Edits to a minibinder against an SRPBCC domain-containing protein

The target is an SRPBCC domain-containing protein from Gammaproteobacteria.

Target sequence: MAEILHQLFIKAPPNKIYQALTEQKGLASWWTRYVRTEALVNSIAEFTFNKGQVHLRMKILRLILNKAVVWHCLGGHPEWEDTQIYFELEPSGTGTIVHFAHRGWKRSTGILPQCSFDWARYLMSLRAYIEKGKGYPARD

Starting binder sequence: DEEEEEEDLLASLSEMMQQWEQMLDAFLDFVDENGDGGGDDDDDDDEAEELFYMMMDDLFEMYQQYLRRRRERRRQREAAAQ

Folding the sequences together gives this model.
């Protein structure tokens, strides 16, 4: 199985990043404006892109306060189904290293290369949101 | 020869990732120097958004070049194995 792996340093403590990954206001600021989540393990978070044409459903598998967020992809795109998305937060000096993984891809062809770039782009949006107060979520 | 080409591919990926981080640092410095960061109806916000998406276009082109090199190397290995 293939994986997407990224690493990004953000000049902020882990709690600020954790809040941006779990709260509706945060997710809406860096990823997509159209998000619905309760931030509870086993609940389903929903994310909408491309004027309603892409709907992602994520079961929240794991929330470790200020350390980890894990989503299980239930649907949205056939190649995402049953994959898992990991955000792991490692304090480091004056900030936090975000270890990102999207694991469980059945093939490395198809949409994986584009998704790898898209995740990097949104992680940069996350850093901009946390460090400067303005993210760059998906456009309509 | 093959070992040198693999080392060149790894160096290209590493250099690309370093360039991405440097470009993001410069962008964030631009936001600090040129904006109050919070004005949604400010011309500075529009300029920052344009710059962010221009930066993403540049990064995307670098990534596409990396992918093309990787595909070509895979084809060369497969041809040599026949």
């Amino acid at each position: 199985m293939a994986e997407i792996l990224h690493q990004l340093f953000i000049k902020a403590p882990p709690n600020k990043i954790y809040q941006a990954l779990t709260e509706q206001k945060g997710l809406a600021s860096w990823w997509t404006r159209y998000v619905r989540t309760e931030a509870l393990v086993n609940s389903i978070a929903e994310f909408t892109f491309n004027k309603g044409q892409v709907h992602l459903r994520m079961k929240i598998l794991r929330l470790i306060l200020n350390k980890a967020v894990v989503w299980h992809c239930l649907g949205g795109h056939p190649e995402w189904e049953d994959t898992q998305i990991y955000f792991e937060l490692e304090p480091s000096g004056t900030g936090t290293i975000v270890h990102f993984a999207h694991r469980g891809w059945k093939r490395s062809t198809g949409i994986l290369p584009q998704c790898s770039f898209d995740w990097a782009r949104y992680l940069m949006s996350l850093r901009a949101y946390i460090e400067k107060g303005k993210g760059y979520p998906a456009r309509d | 020869d093959e070992e040198e080409e693999e080392e060149d591919l790894l160096a290209s990926l590493s250099e690309m990732m370093q360039q991405w981080e440097q470009m993001l640092d410069a962008f964030l410095d631009f936001v600090d120097e040129n904006g109050d960061g919070g004005g949604d109806d400010d011309d500075d916000d529009d300029e920052a958004e344009e710059l962010f998406y221009m930066m993403m276009d540049d990064l995307f082109e670098m990534y596409q070049q990396y992918l093309r090199r990787r595909r070509e190397r895979r084809r060369q290995r497969e041809a040599a194995a026949q």

All structures here come from models, and every effect on binding is predicted from them rather than measured.

Variant 1. Here D45->F is examined. Predicted binding to the target is greatly diminished by it. D45, in the binder's second helix, only grazes the target's K134, and with phenylalanine there the binder finds no reliable pose. An acid suits the neighborhood of a lysine better than a bulky uncharged ring does, but so faint a contact does not explain so large a loss. The starting design remains the template, the best design so far, on which the next edit is made.

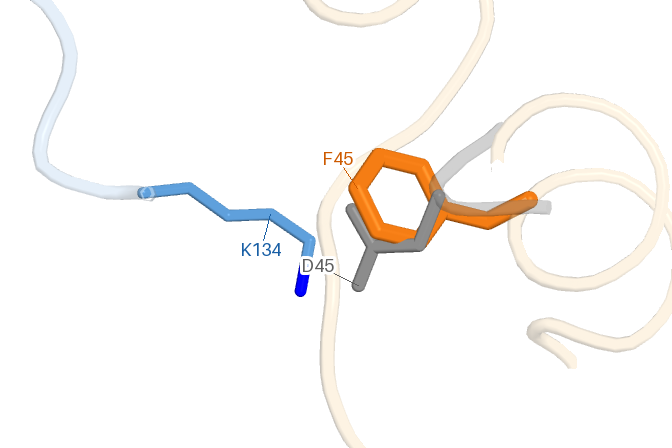
D45->F beside K134, with the old side chain in gray, the new one in orange and the target's residues in blue. Throughout, dashed lines are the polar contacts of just the one model drawn; a bond that most other predictions lack is treated as absent in the text.

Variant 2. Introduced into the binder, L13->Y gives a predicted affinity that is improved. L13, in the first helix, has no lasting contact with the target, while the longer tyrosine just reaches the target's H6. An aromatic ring may cover a little more surface here, though this light touch hardly accounts for the gain. Y13 is carried forward in the new template.

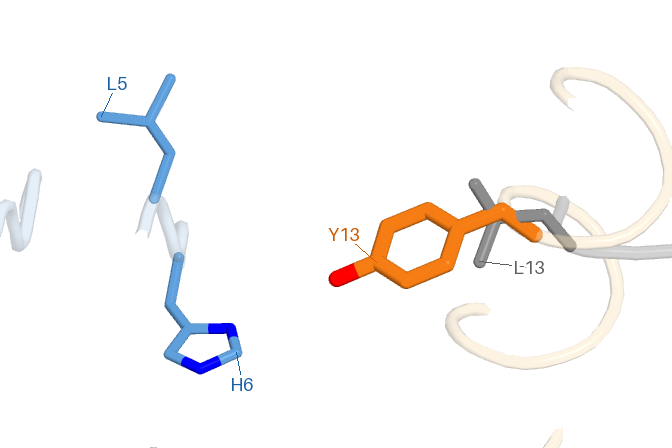
L13->Y with the target's L5 and H6.

Variant 3. L28->A + E49->D is worth a look, because it severely impairs modelled binding. In the template, L28 of the first helix lies against the target's R127, A128 and K132. E49 of the second helix rests on the target's Y136 and forms a salt bridge with R139. Both edits shorten a side chain, and no dependable pose remains. Alanine offers little to cover the nonpolar stems of arginine and lysine, and aspartate keeps the charge with less reach. This variant alone cannot tell the two effects apart.

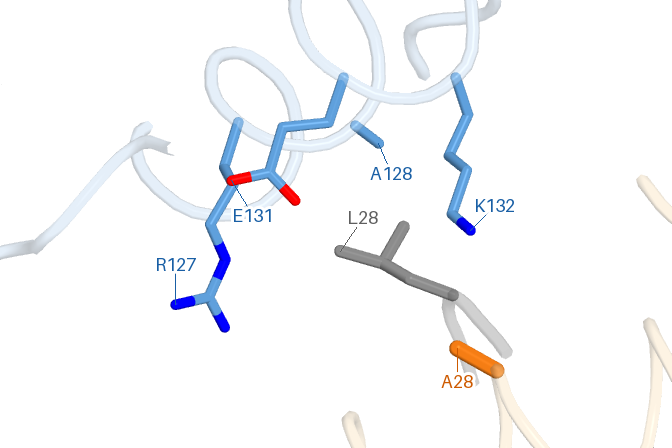
L28->A with the target's R127, A128, E131 and K132.

Variant 4. F52->T is likely a major setback for predicted binding. F52, in the second helix, packs against the target's Y136. Threonine still touches that ring, but the binder shifts. Its W20 leaves the target's F117, L24 leaves R127 and F27 leaves Y136, while its Y13 and M16 move onto F117 and L28 onto Y136. A small polar side chain probably cannot fill the space of the phenyl ring, so the helices settle elsewhere. The template keeps F52.

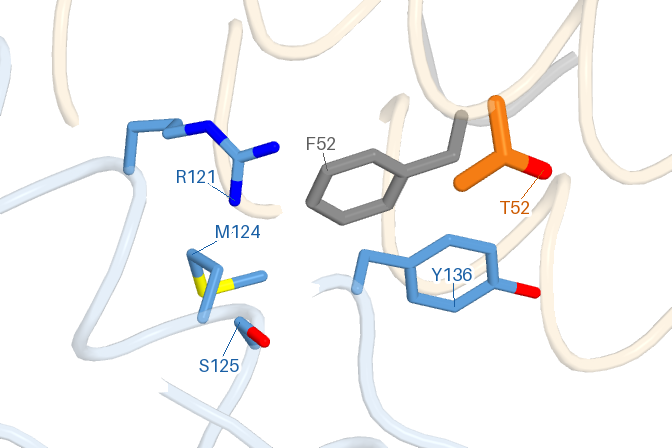
F52->T with the target's R121, M124, S125 and Y136.

Variant 5. The F52->M + L67->M double mutation badly compromises computed affinity for the target. It removes the ring that meets the target's Y136 and replaces a second-helix leucine that merely brushes P113. The model can no longer place the binder with confidence. Methionine is hydrophobic but flexible, and it lacks a flat face to lay against tyrosine. Given variant 4, position 52 is the likelier cause, although a share for L67->M cannot be excluded.

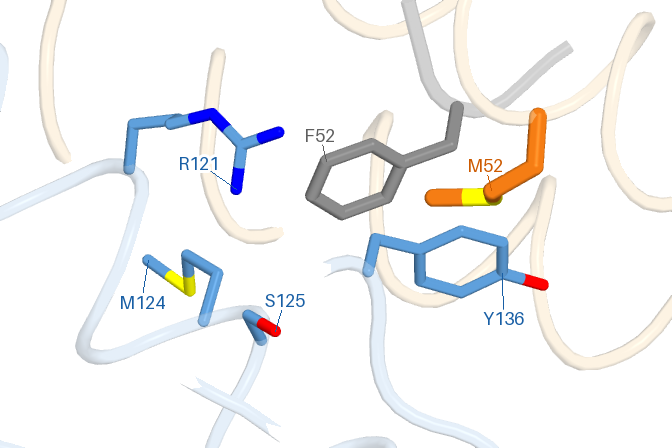
F52->M with the target's R121, M124, S125 and Y136.

Variant 6. Predicted binding after F52->Q + M56->A is far worse than that of the template. These binder residues sit one helical turn apart, F52 against the target's Y136 and M56 against R121. With a polar amide at one position and a methyl group at the other, no convincing pose emerges. The pair presumably strips too much nonpolar surface from the second helix, but the blame cannot be divided between them.

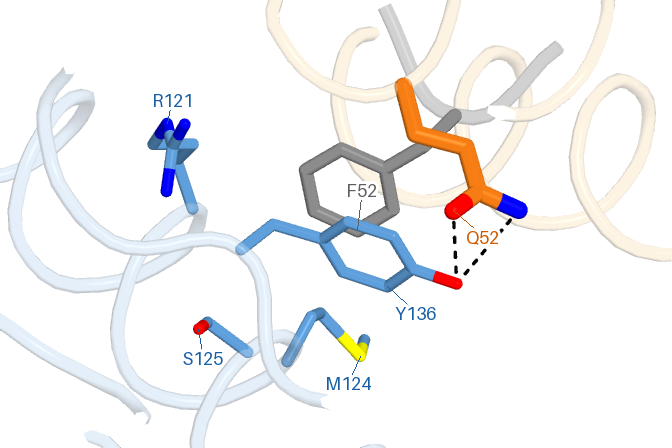
F52->Q with the target's R121, M124, S125 and Y136.

Variant 7. Here L59->Y is examined. Binding is predicted to be sharply diminished by it. L59, in the second helix, nestles against the target's F117 and M124, both nonpolar, and the tyrosine variant has no well-defined pose. The longer, rigid ring may crowd this spot or bury its hydroxyl without a partner. The same substitution helps at position 13, where the leucine had no steady contact to lose, so its value depends on the surroundings. L59 stays.

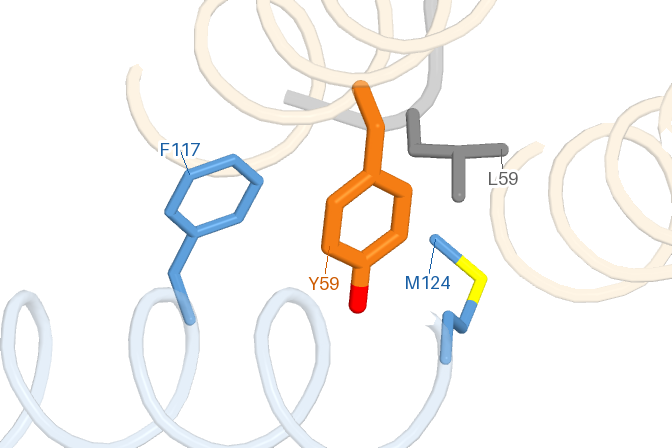
L59->Y with the target's F117 and M124.

Variant 8. Introduced together, N34->L + Y53->F give an expected affinity that is improved. Position 34, in the first helix, makes no steady target contact as either residue. In the second helix, Y53 hydrogen-bonds to the target's R121 and packs against R139, whereas F53 packs against both arginines. The binder's F52 also gains a contact with the target's S125. Losing the hydroxyl may let the ring sit more snugly, and leucine may stabilize the first helix, as it favors helices more than asparagine does. Neither edit is tested alone, and both pass into the new template.

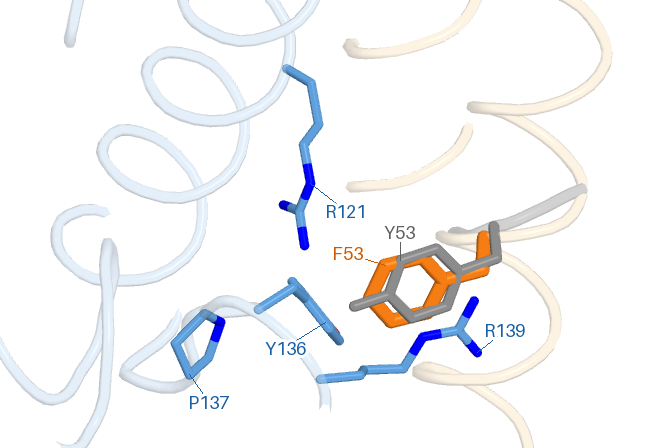
Y53->F with the target's R121, Y136, P137 and R139.

Variant 9. M56->K deserves a look, because it greatly impairs predicted binding. The binder's M56 lies against the target's R121 and M124, and with lysine in its place the pose becomes uncertain. The two side chains are similar in length, which points to charge as the problem. Lysine would bring a positive group close to an arginine and into a largely nonpolar contact. The template keeps M56.

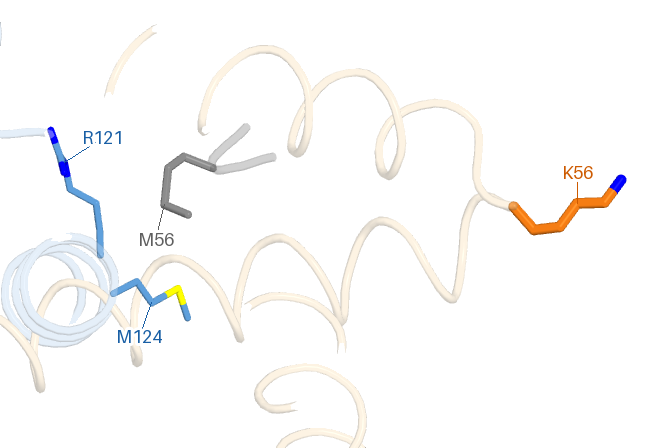
M56->K, with the variant laid onto the earlier design's pose, beside the target's R121 and M124.

Variant 10. L24->T is likely a setback for modelled binding. L24, in the first helix, packs against the target's M124 and R127. Threonine keeps these partners, and the binder's F52 even picks up a contact with R121. Touching the same residues need not mean covering them equally well, however. Threonine is shorter, more polar and less at home in a helix, any of which could explain the loss. L24 is retained.

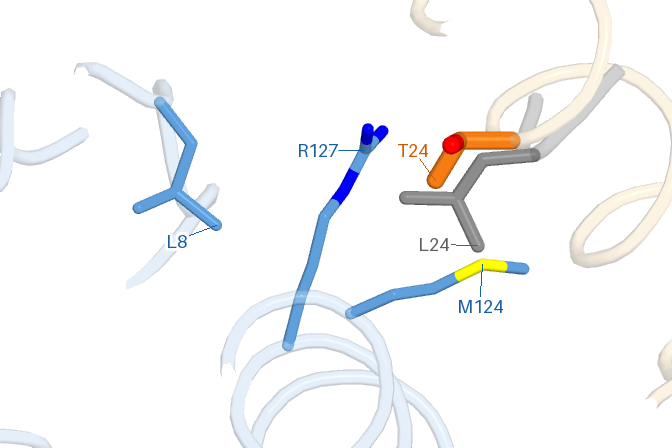
L24->T with the target's L8, M124 and R127.

Variant 11. The S12->T + L24->T mutation heavily compromises predicted affinity. Neither serine nor threonine at binder position 12 holds a contact with the target, and T24 again meets M124 and R127. In the second helix, F52 now loses the target's S125 and L59 loses M124. The drop exceeds that for L24->T alone, so S12->T seems to add a cost in this setting. It may act through the shape or stability of the first helix.

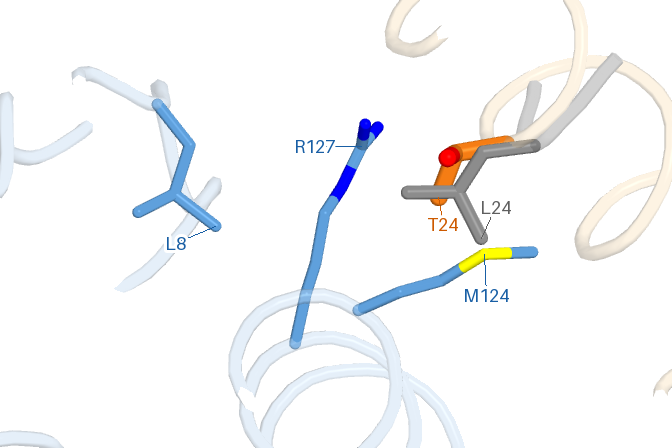
L24->T, made together with S12->T, with the target's L8, M124 and R127.

Variant 12. Computed binding after W20->I + E21->G is much worse than that of the template. W20, in the first helix, spans the target's F117, A120 and M124, but isoleucine reaches only M124. E21 has no steady partner, and G21 lightly touches M124 and R127. The binder's M16 moves onto F117 and its M17 onto H6 and A120, while V31 leaves K132 and F52 leaves S125. Loss of the broad indole ring is a plausible cause, though glycine could also loosen the helix.

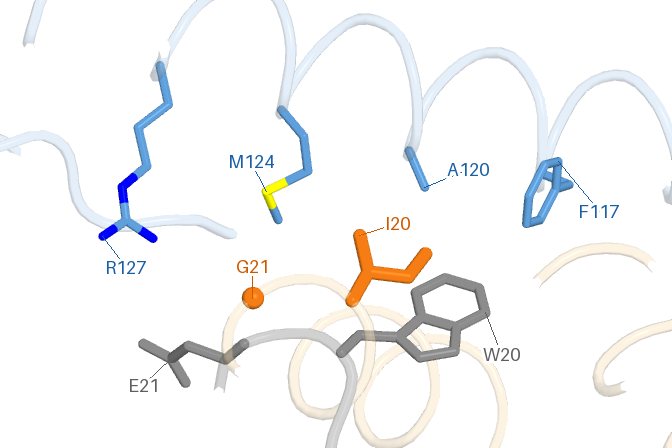
W20->I + E21->G with the target's F117, A120, M124 and R127.

Variant 13. Here F52->W + F60->E is examined. Predicted binding is essentially unaffected by the pair. W52 keeps the contacts of F52 with the target's M124, S125 and Y136. Further along the second helix, F60 packs against Q114 and F117, while E60 hydrogen-bonds to Q114 and still rests on F117. The binder's F53 loses R121 and its M56 loses M124. Tryptophan is the only replacement at 52 so far to come without a large loss, which suggests a need for an aromatic ring, although the two edits could be offsetting each other. Neither is adopted.

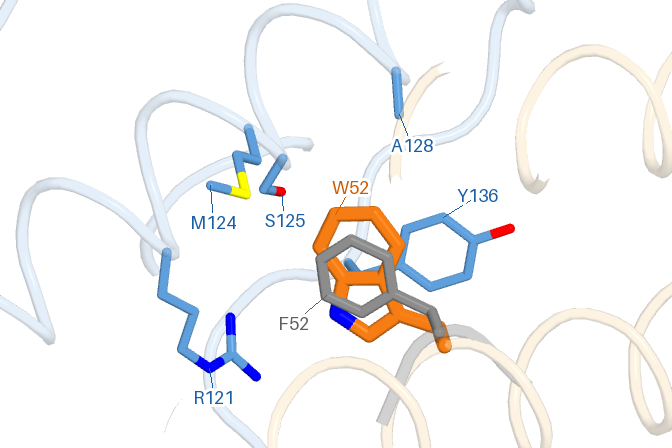
F52->W with the target's R121, M124, S125, A128 and Y136.

Variant 14. Introduced into the binder, L24->T + F60->G gives a modelled affinity that is severely compromised. T24 still meets the target's M124 and R127, but G60 loses Q114 and scarcely reaches F117. The binder's W20 and L59 lose M124, and F52 loses S125. New contacts from W20 to R121, F27 to M124 and L67 to P113 do not make up for it. The loss is larger than with L24->T alone, probably because glycine, unlike glutamate, leaves no side chain to cover F117 and also weakens a helix.

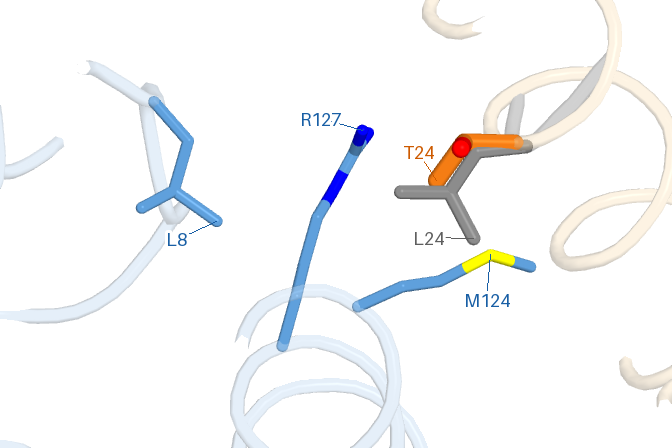
L24->T, made together with F60->G, with the target's L8, M124 and R127.

Variant 15. E49->D is worth a look, because it leaves predicted binding about where it was. Aspartate keeps the contact with the target's Y136 and forms a salt bridge with K134. The binder's A48 gains Y136, while V31 loses K132. Either acid seems to suit this spot among basic target residues. This points to L28->A as the likely source of the loss in variant 3, although the template has changed since then. E49 stays.

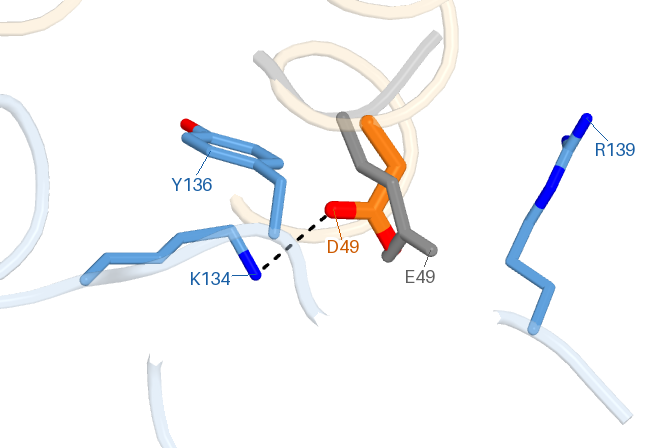
E49->D with the target's K134, Y136 and R139.

Variant 16. E21->G is likely a wash for predicted binding. Neither glutamate nor glycine at this first-helix position keeps a contact with the target, and the helix appears to tolerate the change. Since the edit is harmless alone on the same template, the large loss in variant 12 most likely comes from W20->I. The template is unchanged.

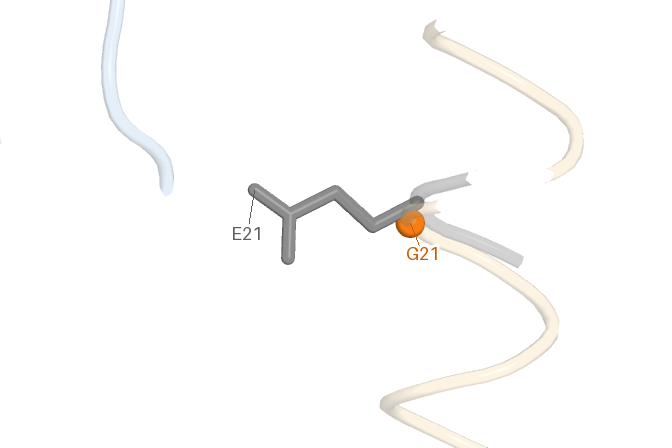
E21->G, with no target residue close enough to be drawn.

The best design overall is variant 8, which carries L13->Y + N34->L + Y53->F. It is predicted to bind better than the starting design, and its interface is modelled with confidence.

Final binder sequence: DEEEEEEDLLASYSEMMQQWEQMLDAFLDFVDELGDGGGDDDDDDDEAEELFFMMMDDLFEMYQQYLRRRRERRRQREAAAQ

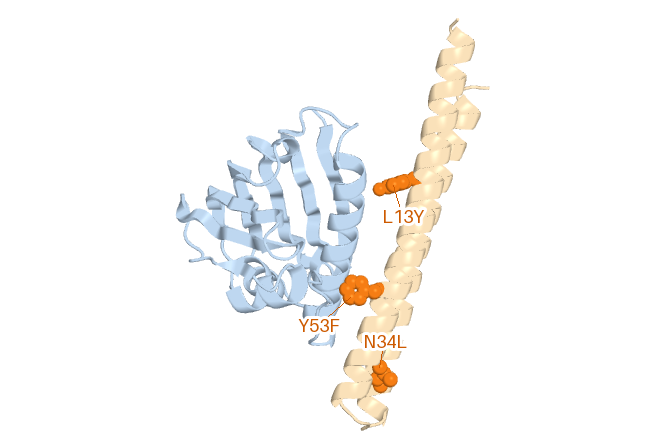
The whole final complex, with the target in pale blue, the binder in pale orange and the side chains that differ from the start as orange spheres.

For this target, the predictions favor two helices that lay well-fitted nonpolar side chains over the target's F117, A120, M124 and Y136 and along its arginines and lysines. The first helix does best with a broad ring at W20 and leucines at 24 and, probably, 28. The second does best with an aromatic at 52, uncharged methionine at 56 and leucine at 59. Position 60 appears to need a side chain that reaches the target's Q114 and F117, but not necessarily a ring. Tyrosine is favored at 13, and phenylalanine at 53 in company with leucine at 34.

Around this core, the models favor keeping aspartate at binder position 45, near the target's K134, and either acid at 49. The final model also pairs the binder's D25 with R127 and D32 with K132, rests F27 on Y136 and V31 on K132, and hydrogen-bonds Y63 to the backbone of P113, though no variant edits these binder residues. The predictions argue against shrinking the core side chains, putting a positive charge at 56, or forcing a ring into 45 or 59.